# Side-chain changes in a minibinder against a DUF192 protein

The starting design was a 63-residue minibinder with three helices, set against a DUF192 domain-containing protein from an unclassified Paenibacillus. All structures and binding outcomes described here were computed, not measured.

Target sequence: MKLVLPESGHVVAEEVWVAATFYRRLKGLMFSSELPEGCCMYIRPCRSVHTFFMNYSIDVVHLDAKHRVVGLEQALAPGKIGTSFPNSESVIEFPAGSIERNALQVGSMVQFES

Starting design: FPENMTEEEYEDFKELVAQMARKPQTPVGAEVLRLVNGKTDADEITREQVEKVYDYMNELMNQ

The two are predicted to dock like this:
Amino acid sequence: MKLVLPESGHVVAEEVWVAATFYRRLKGLMFSSELPEGCCMYIRPCRSVHTFFMNYSIDVVHLDAKHRVVGLEQALAPGKIGTSFPNSESVIEFPAGSIERNALQVGSMVQFES
Amino acid sequence: FPENMTEEEYEDFKELVAQMARKPQTPVGAEVLRLVNGKTDADEITREQVEKVYDYMNELMNQ
């Protein structure tokens, strides 16, 4: 499964890891050594993230029910609880720098493709 | 405590609790270690202790 910007067809990530169970949503990227370029983690439902037990920063994108970006957190440092945003129902965690590299902004639409 | 947690998910979470308890140099790790009464092996951690850690993590995440 990959993540695209549907208007342009631009591929934001080639591989999407899904965390939809309590265990996977809580664990997230804990104890991992990195989030590889071209990969992201989609967490649903989710209103905020944590970076406990991580050794690297991530970019976080908050989505509403229609997969529109409603919040951005760039380079969220290890050992933190992220920000909540109004209307956020899910999040995507990316390698740090991904928001800028892919020109993601509030109002951007994203789409998951098989 | 989630009612829909499968036995496999419970065992995975218990192992995660043990992993957190083995990192007591952070505030979260230290509190988890206290809640499991100093146990760092999943086989030594009781269901009651796992439930306490669940409640702590849930409270922490919903601040």
């Amino acid at each position: 499964m990959k993540l695209v910007l549907p208007e342009s067809g631009h591929v934001v990530a080639e591989e999407v890891w899904v965390a939809a169970t309590f265990y996977r949503r809580l664990k997230g990227l804990m104890f991992s050594s990195e989030l590889p370029e071209g990969c992201c983690m989609y967490i649903r439902p989710c209103r905020s993230v944590h970076t406990f037990f991580m050794n690297y920063s991530i970019d976080v994108v908050h989505l509403d029910a229609k997969h529109r970006v409603v919040g951005l957190e760039q380079a969220l440092a290890p050992g933190k609880i992220g920000t909540s945003f109004p209307n956020s129902e899910s999040v995507i965690e990316f390698p740090a720098g991904s928001i800028e590299r892919n020109a993601l902004q509030v109002g951007s639409m994203v789409q998951f493709e098989s | 405590f989630p009612e829909n947690m499968t036995e496999e998910e419970y065992e995975d979470f218990k192992e995660l609790v043990a992993q957190m308890a083995r990192k007591p140099q952070t505030p979260v790790g230290a509190e988890v270690l206290r809640l499991v009464n100093g146990k760092t092996d999943a086989d030594e951690i009781t269901r009651e202790q796992v439930e306490k850690v669940y409640d702590y993590m849930n409270e922490l995440m919903n601040q």

The binder's first helix lay across a largely hydrophobic surface. Its D12 met target Y23, F13 met F22 and L26, and L16 sat among Y23, K27, M30 and F31. Binder Q19, M20, K23 and V28 together covered the target's loop aromatics F31, F52 and F53. Binder P2, M5 and Y54 gathered around target F22, while near the C terminus M57 reached target L26, L60 reached F52 and I81, and M61 reached H50.

Each step was compared with the baseline, the best design up to that point.

## E to Q at position 9

Were the binder to take on E to Q at position 9, the predicted result would be a loss of binding. E9, in the first helix, only grazed target T21, yet with glutamine the binder could not be placed reliably. The charge may have mattered, although so faint a contact explained little. E9 was retained.

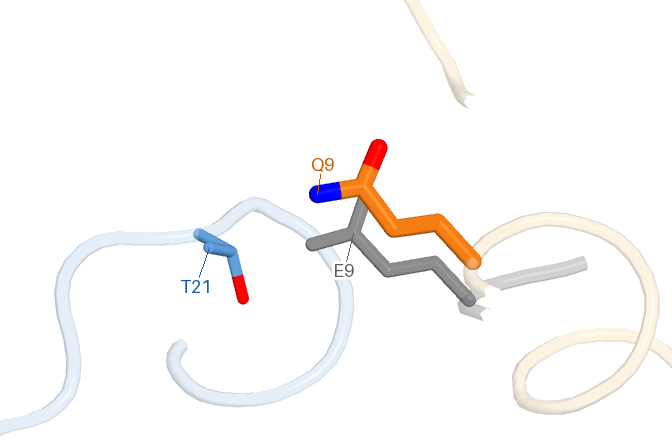
E to Q at position 9 beside target T21, with the old side chain in gray, the new one in orange and the target residue in blue. Throughout, dashed lines are the polar contacts of just the one model drawn; only those that persist from model to model count as bonds in the text.

## Y to F at position 54

Y to F at position 54 had essentially no effect on predicted binding. Both rings, projecting from the third helix, rested against target F22, which suggested that the hydroxyl contributed little. The baseline kept its tyrosine.

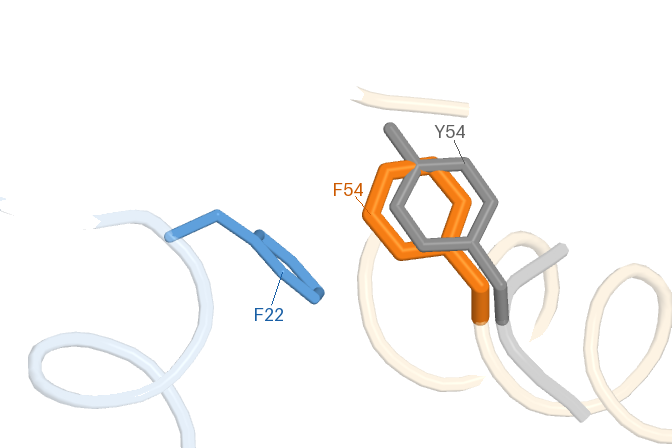
Y to F at position 54, with target F22.

## D to Y at position 12 and M to Q at position 61

The computed outcome of D to Y at position 12 with M to Q at position 61 was a large loss of engagement. Binder D12 had lain against target Y23, and M61 against H50, but the variant had no dependable placement. Either added bulk in the helix or added polarity in the terminal loop could have been responsible. Neither change was kept.

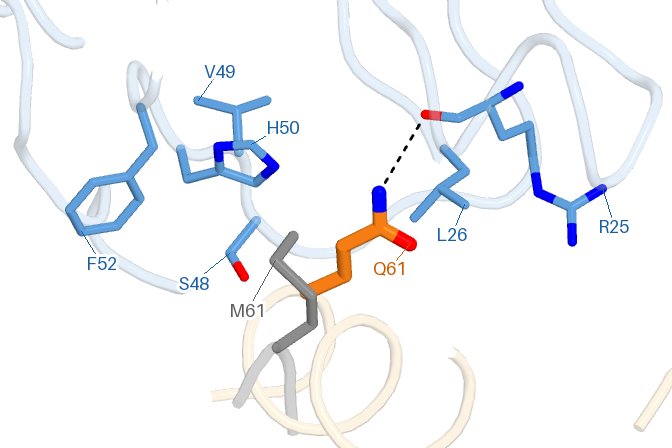
M to Q at position 61, with target R25, L26, S48, V49, H50 and F52.

## P to G at position 2

P to G at position 2 was expected to leave affinity about intact. Glycine gave up the loop proline's contact with target F22, and binder F13 also left that ring, while the backbone of binder M61 gained a hydrogen bond to target S48. These shifts may have offset one another, and the baseline stood.

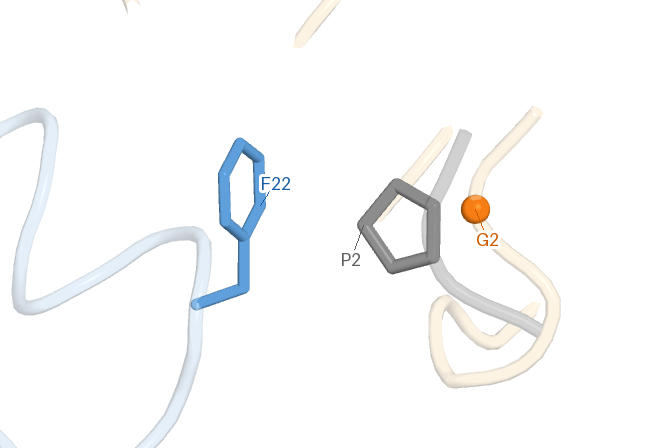
P to G at position 2, with target F22.

## M to Y at position 5

Against the target, M to Y at position 5 made for a better predicted binder. Like methionine, tyrosine leaned on target F22 from the N-terminal loop, and its ring plausibly matched that aromatic surface more closely. Binder F1 now also reached F22, E9 met Y23, and Y54 took up a contact with target L26 as M57 lost it. This design became the baseline.

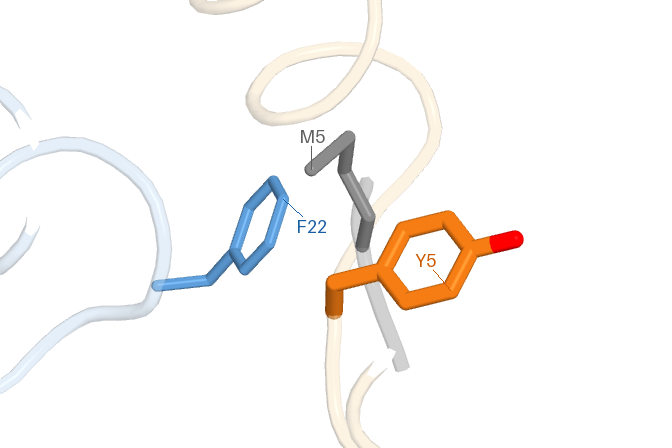
M to Y at position 5, with target F22.

## V to Y at position 28

Here V to Y at position 28 sharply lowered modelled binding. The valine, in the second helix, had nestled against target F52 and F53, whereas tyrosine yielded no trustworthy complex. A large ring probably could not fit the space that a compact, branched side chain had filled. V28 stayed.

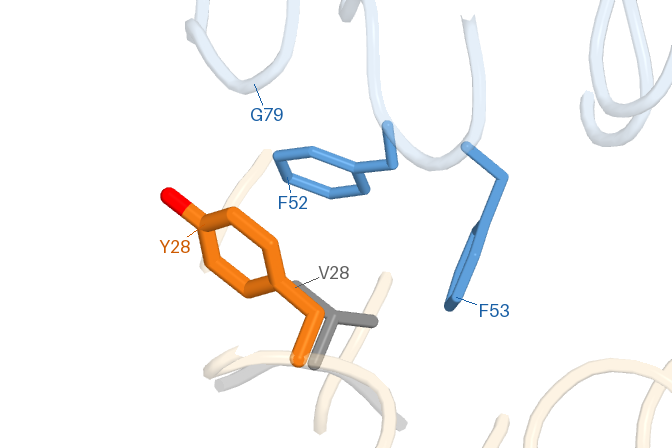
V to Y at position 28, with target F52, F53 and G79.

## Q to E at position 25

When the binder took on Q to E at position 25, the result was an improvement in predicted binding. Neither residue at this loop position made a lasting contact with the target, so the contacts did not explain the gain. E25 was carried forward.

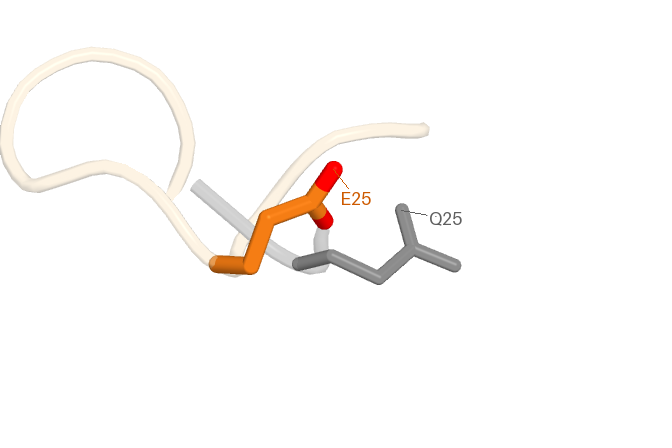
Q to E at position 25, with no target residue near enough to be drawn.

## D to N at position 12 and Q to R at position 63

D to N at position 12 with Q to R at position 63 was computed to be favorable. N12 preserved the contact with target Y23 while shedding a negative charge. At the C terminus, Q63 had only brushed target S48, I81 and S84. R63 lay against I81, formed hydrogen bonds to S48 and the backbone of G82, and bonded through its own backbone to R47. Binder T26 also gained contact with target F52.

Arginine's reach and hydrogen-bond donors may have suited these loops, but its effect could not be separated from that of N12. Both entered the baseline.

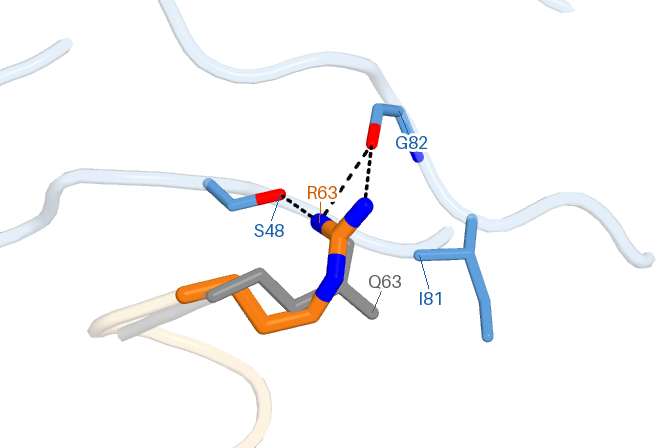
Q to R at position 63, with target S48, I81 and G82.

## F to Y at position 13, T to H at position 26 and M to T at position 61

The predicted outcome of F to Y at position 13, T to H at position 26 and M to T at position 61 was an improvement. Y13 kept target F22 and L26 but not Y23, which F13 had touched in the baseline. H26 spanned target F52 and F53, where threonine had reached only F52. M61 had by then settled against target R25, L26 and C46, with backbone-to-backbone hydrogen bonds to R47 and S48; the shorter T61 met H50 instead.

Elsewhere, binder E9 gained hydrogen bonds to the backbone of target F22 and Y23, and L60 gained contact with F52. Binder M20 and M57 lost target M30, and P27 lost F52. The new bonds and wider aromatic coverage may have outweighed these losses, though no single change could be credited. All three were adopted.

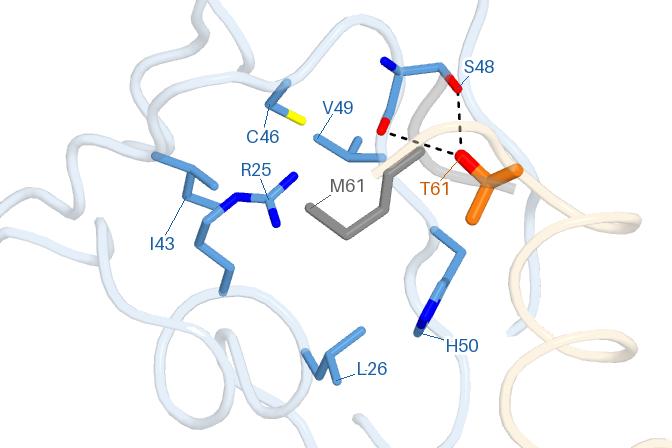
M to T at position 61, with target R25, L26, I43, C46, S48, V49 and H50.

## F to Y at position 1

F to Y at position 1 was expected to lower affinity. The terminal phenylalanine had rested on target F22, but tyrosine held no stable contact, perhaps because its hydroxyl favored solvent. Although binder M20 regained target M30, the baseline remained ahead and F1 was kept.

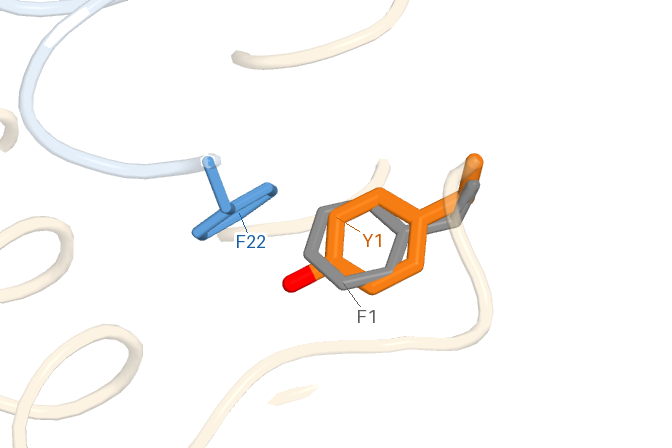
F to Y at position 1, with target F22.

## N to W at position 4

N to W at position 4 made for a worse binder in the prediction. The loop asparagine had scarcely reached target F22, whereas tryptophan pressed against it. The added contact did not account for the loss, which might have reflected a cost to the loop's shape. The change was dropped.

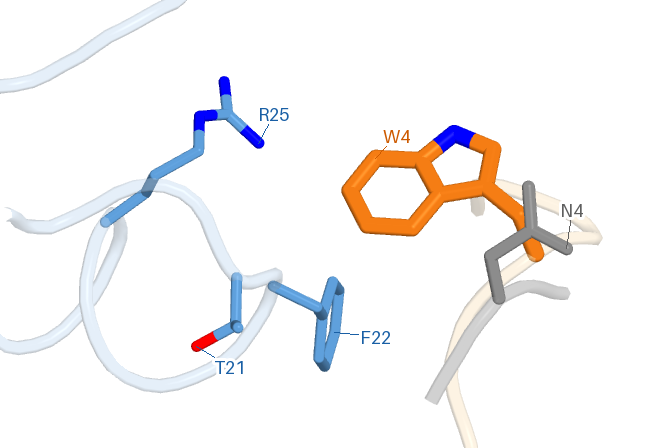
N to W at position 4, with target T21, F22 and R25.

## N to V at position 12 and G to I at position 29

Here N to V at position 12 with G to I at position 29 greatly lowered predicted binding. N12 had contacted target Y23, and G29, in the second helix, had skimmed F53; the variant found no reliable arrangement on the target. Isoleucine may have crowded a tight space, or valine may have suited position 12 poorly. Both were discarded.

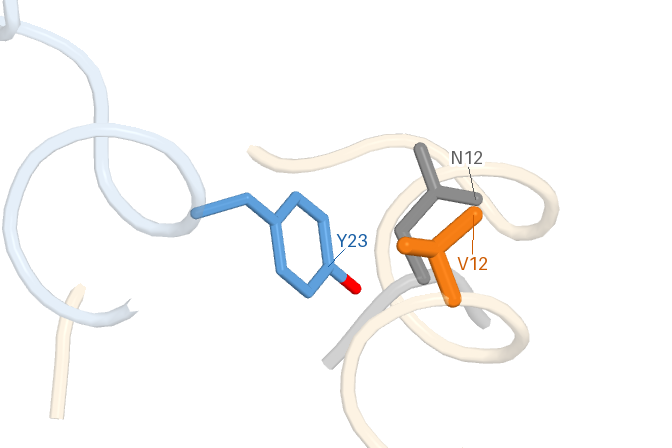
N to V at position 12, with target Y23.

## L to F at position 16 and R to I at position 63

Were the binder to take on L to F at position 16 and R to I at position 63, the expected result would be a large loss of binding. L16 had been seated among target Y23, K27, M30 and F31, while R63 no longer held a persistent contact in this baseline. The variant could not be positioned with confidence. The enclosed leucine site seemed the likelier cause, although this step alone could not establish that. The baseline was unchanged.

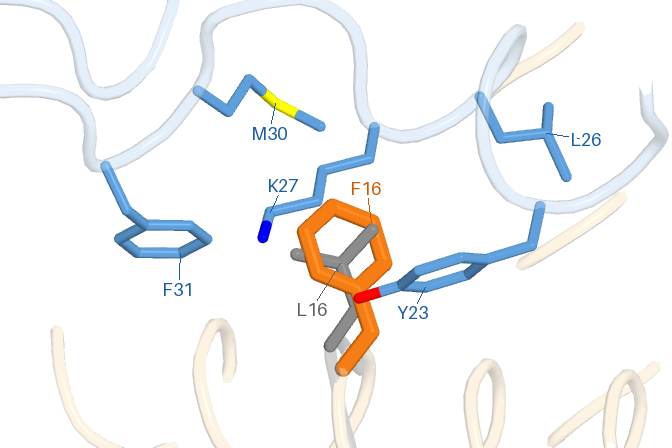
L to F at position 16, with target Y23, L26, K27, M30 and F31.

## Y to L at position 5 and E to I at position 9

Y to L at position 5 with E to I at position 9 was predicted to be strongly unfavorable. L5 still touched target F22. E9 had lain against target F22 and Y23 and hydrogen-bonded to their backbone and to T21, whereas I9, whose side chain cannot form such bonds, merely grazed F22 and Y23. Losing this polar anchor and losing the ring at position 5 could both have contributed. Neither change was retained.

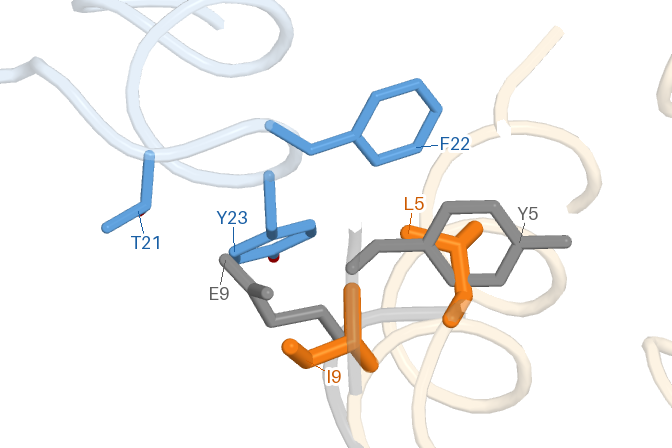
E to I at position 9 and Y to L at position 5, with target T21, F22 and Y23.

## L to F at position 16

The modelled outcome of L to F at position 16 alone was a large loss of engagement. Leucine's fit among target Y23, K27, M30 and F31 again gave way to an uncertain placement, so this change was damaging even with R63 intact. The site probably could not accommodate a broader, rigid ring, and L16 remained.

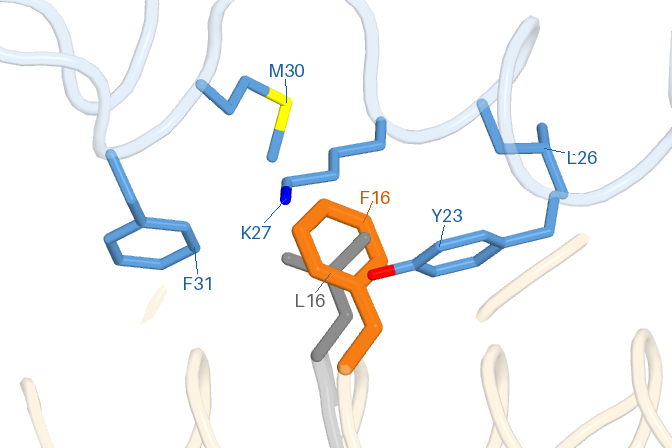
L to F at position 16, amid target Y23, L26, K27, M30 and F31.

## Y to M at position 5

Y to M at position 5, a return to the starting residue, was expected to lower affinity substantially. Methionine still met target F22, but binder F1 and E9 ceased to nestle against it. This supported the inference that tyrosine helped organize its neighbors around F22. Y5 was kept.

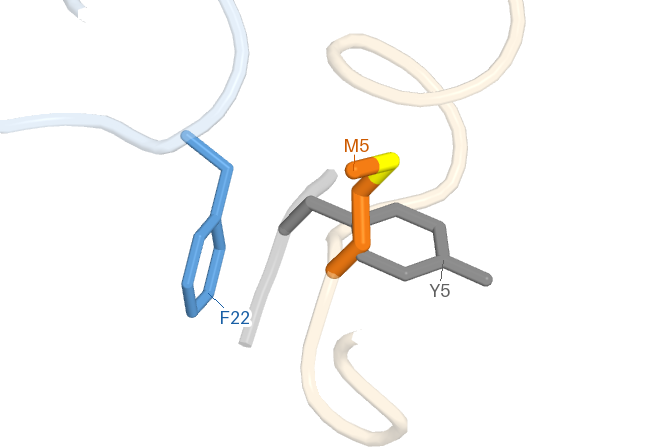
Y to M at position 5, with target F22.

## M to F at position 20 and H to M at position 26

Here M to F at position 20 with H to M at position 26 lowered computed binding steeply. Binder M20 had bridged target F31 and F53, and H26 had bridged F52 and F53, but the variant gave no well-defined complex. The aromatic patch may have needed methionine's flexibility at position 20, histidine's ring at position 26, or both. The pair was rejected.

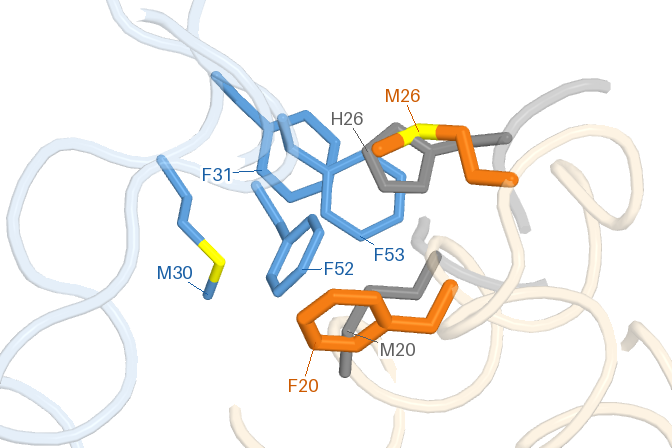
M to F at position 20 and H to M at position 26, with target M30, F31, F52 and F53.

## The resulting design and what the predictions favored

The best design came from the ninth step. It differed from the start by Y5, N12, Y13, E25, H26, T61 and R63, and was predicted to bind far better, with a confidently modelled interface.

Final design: FPENYTEEEYENYKELVAQMARKPEHPVGAEVLRLVNGKTDADEITREQVEKVYDYMNELTNR

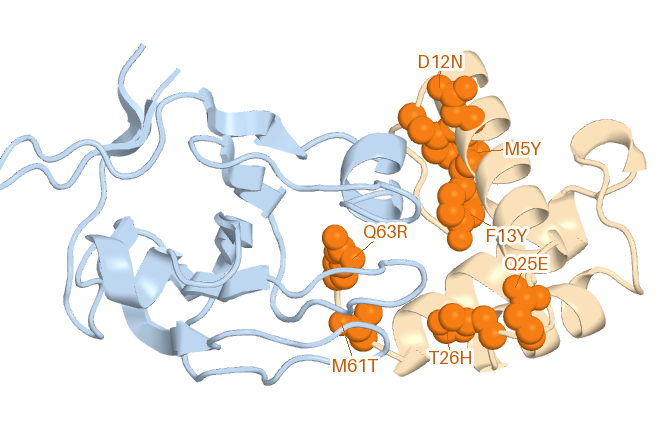
The whole final complex, with the target in pale blue, the binder in pale orange and the side chains that differ from the start as orange spheres.

The predictions favored an aromatic cluster around target F22, formed by binder F1, Y5, Y13 and Y54. Tyrosine was preferred to methionine at position 5 and phenylalanine to tyrosine at position 1, while either ring served at position 54. Beside this cluster they favored glutamate at position 9, bonded to target T21 and the backbone of F22 and Y23, and accepted a small polar residue at position 12 against Y23.

Further along, fit appeared to matter more than bulk. Binder L16 suited the site between target Y23 and F31, and compact V28 suited F52 and F53. Flexible M20 and the ring of H26 helped cover the loop aromatics, though neither was tested alone, and binder M57, L60 and T61 completed the interface at target H50 and F52. Glutamate was favored at position 25 without any evident contact.

The predictions argued against removing the carboxylate at position 9 or the ring at position 5, and against placing large aromatic side chains at positions 4, 16 or 28, however hydrophobic the facing surface.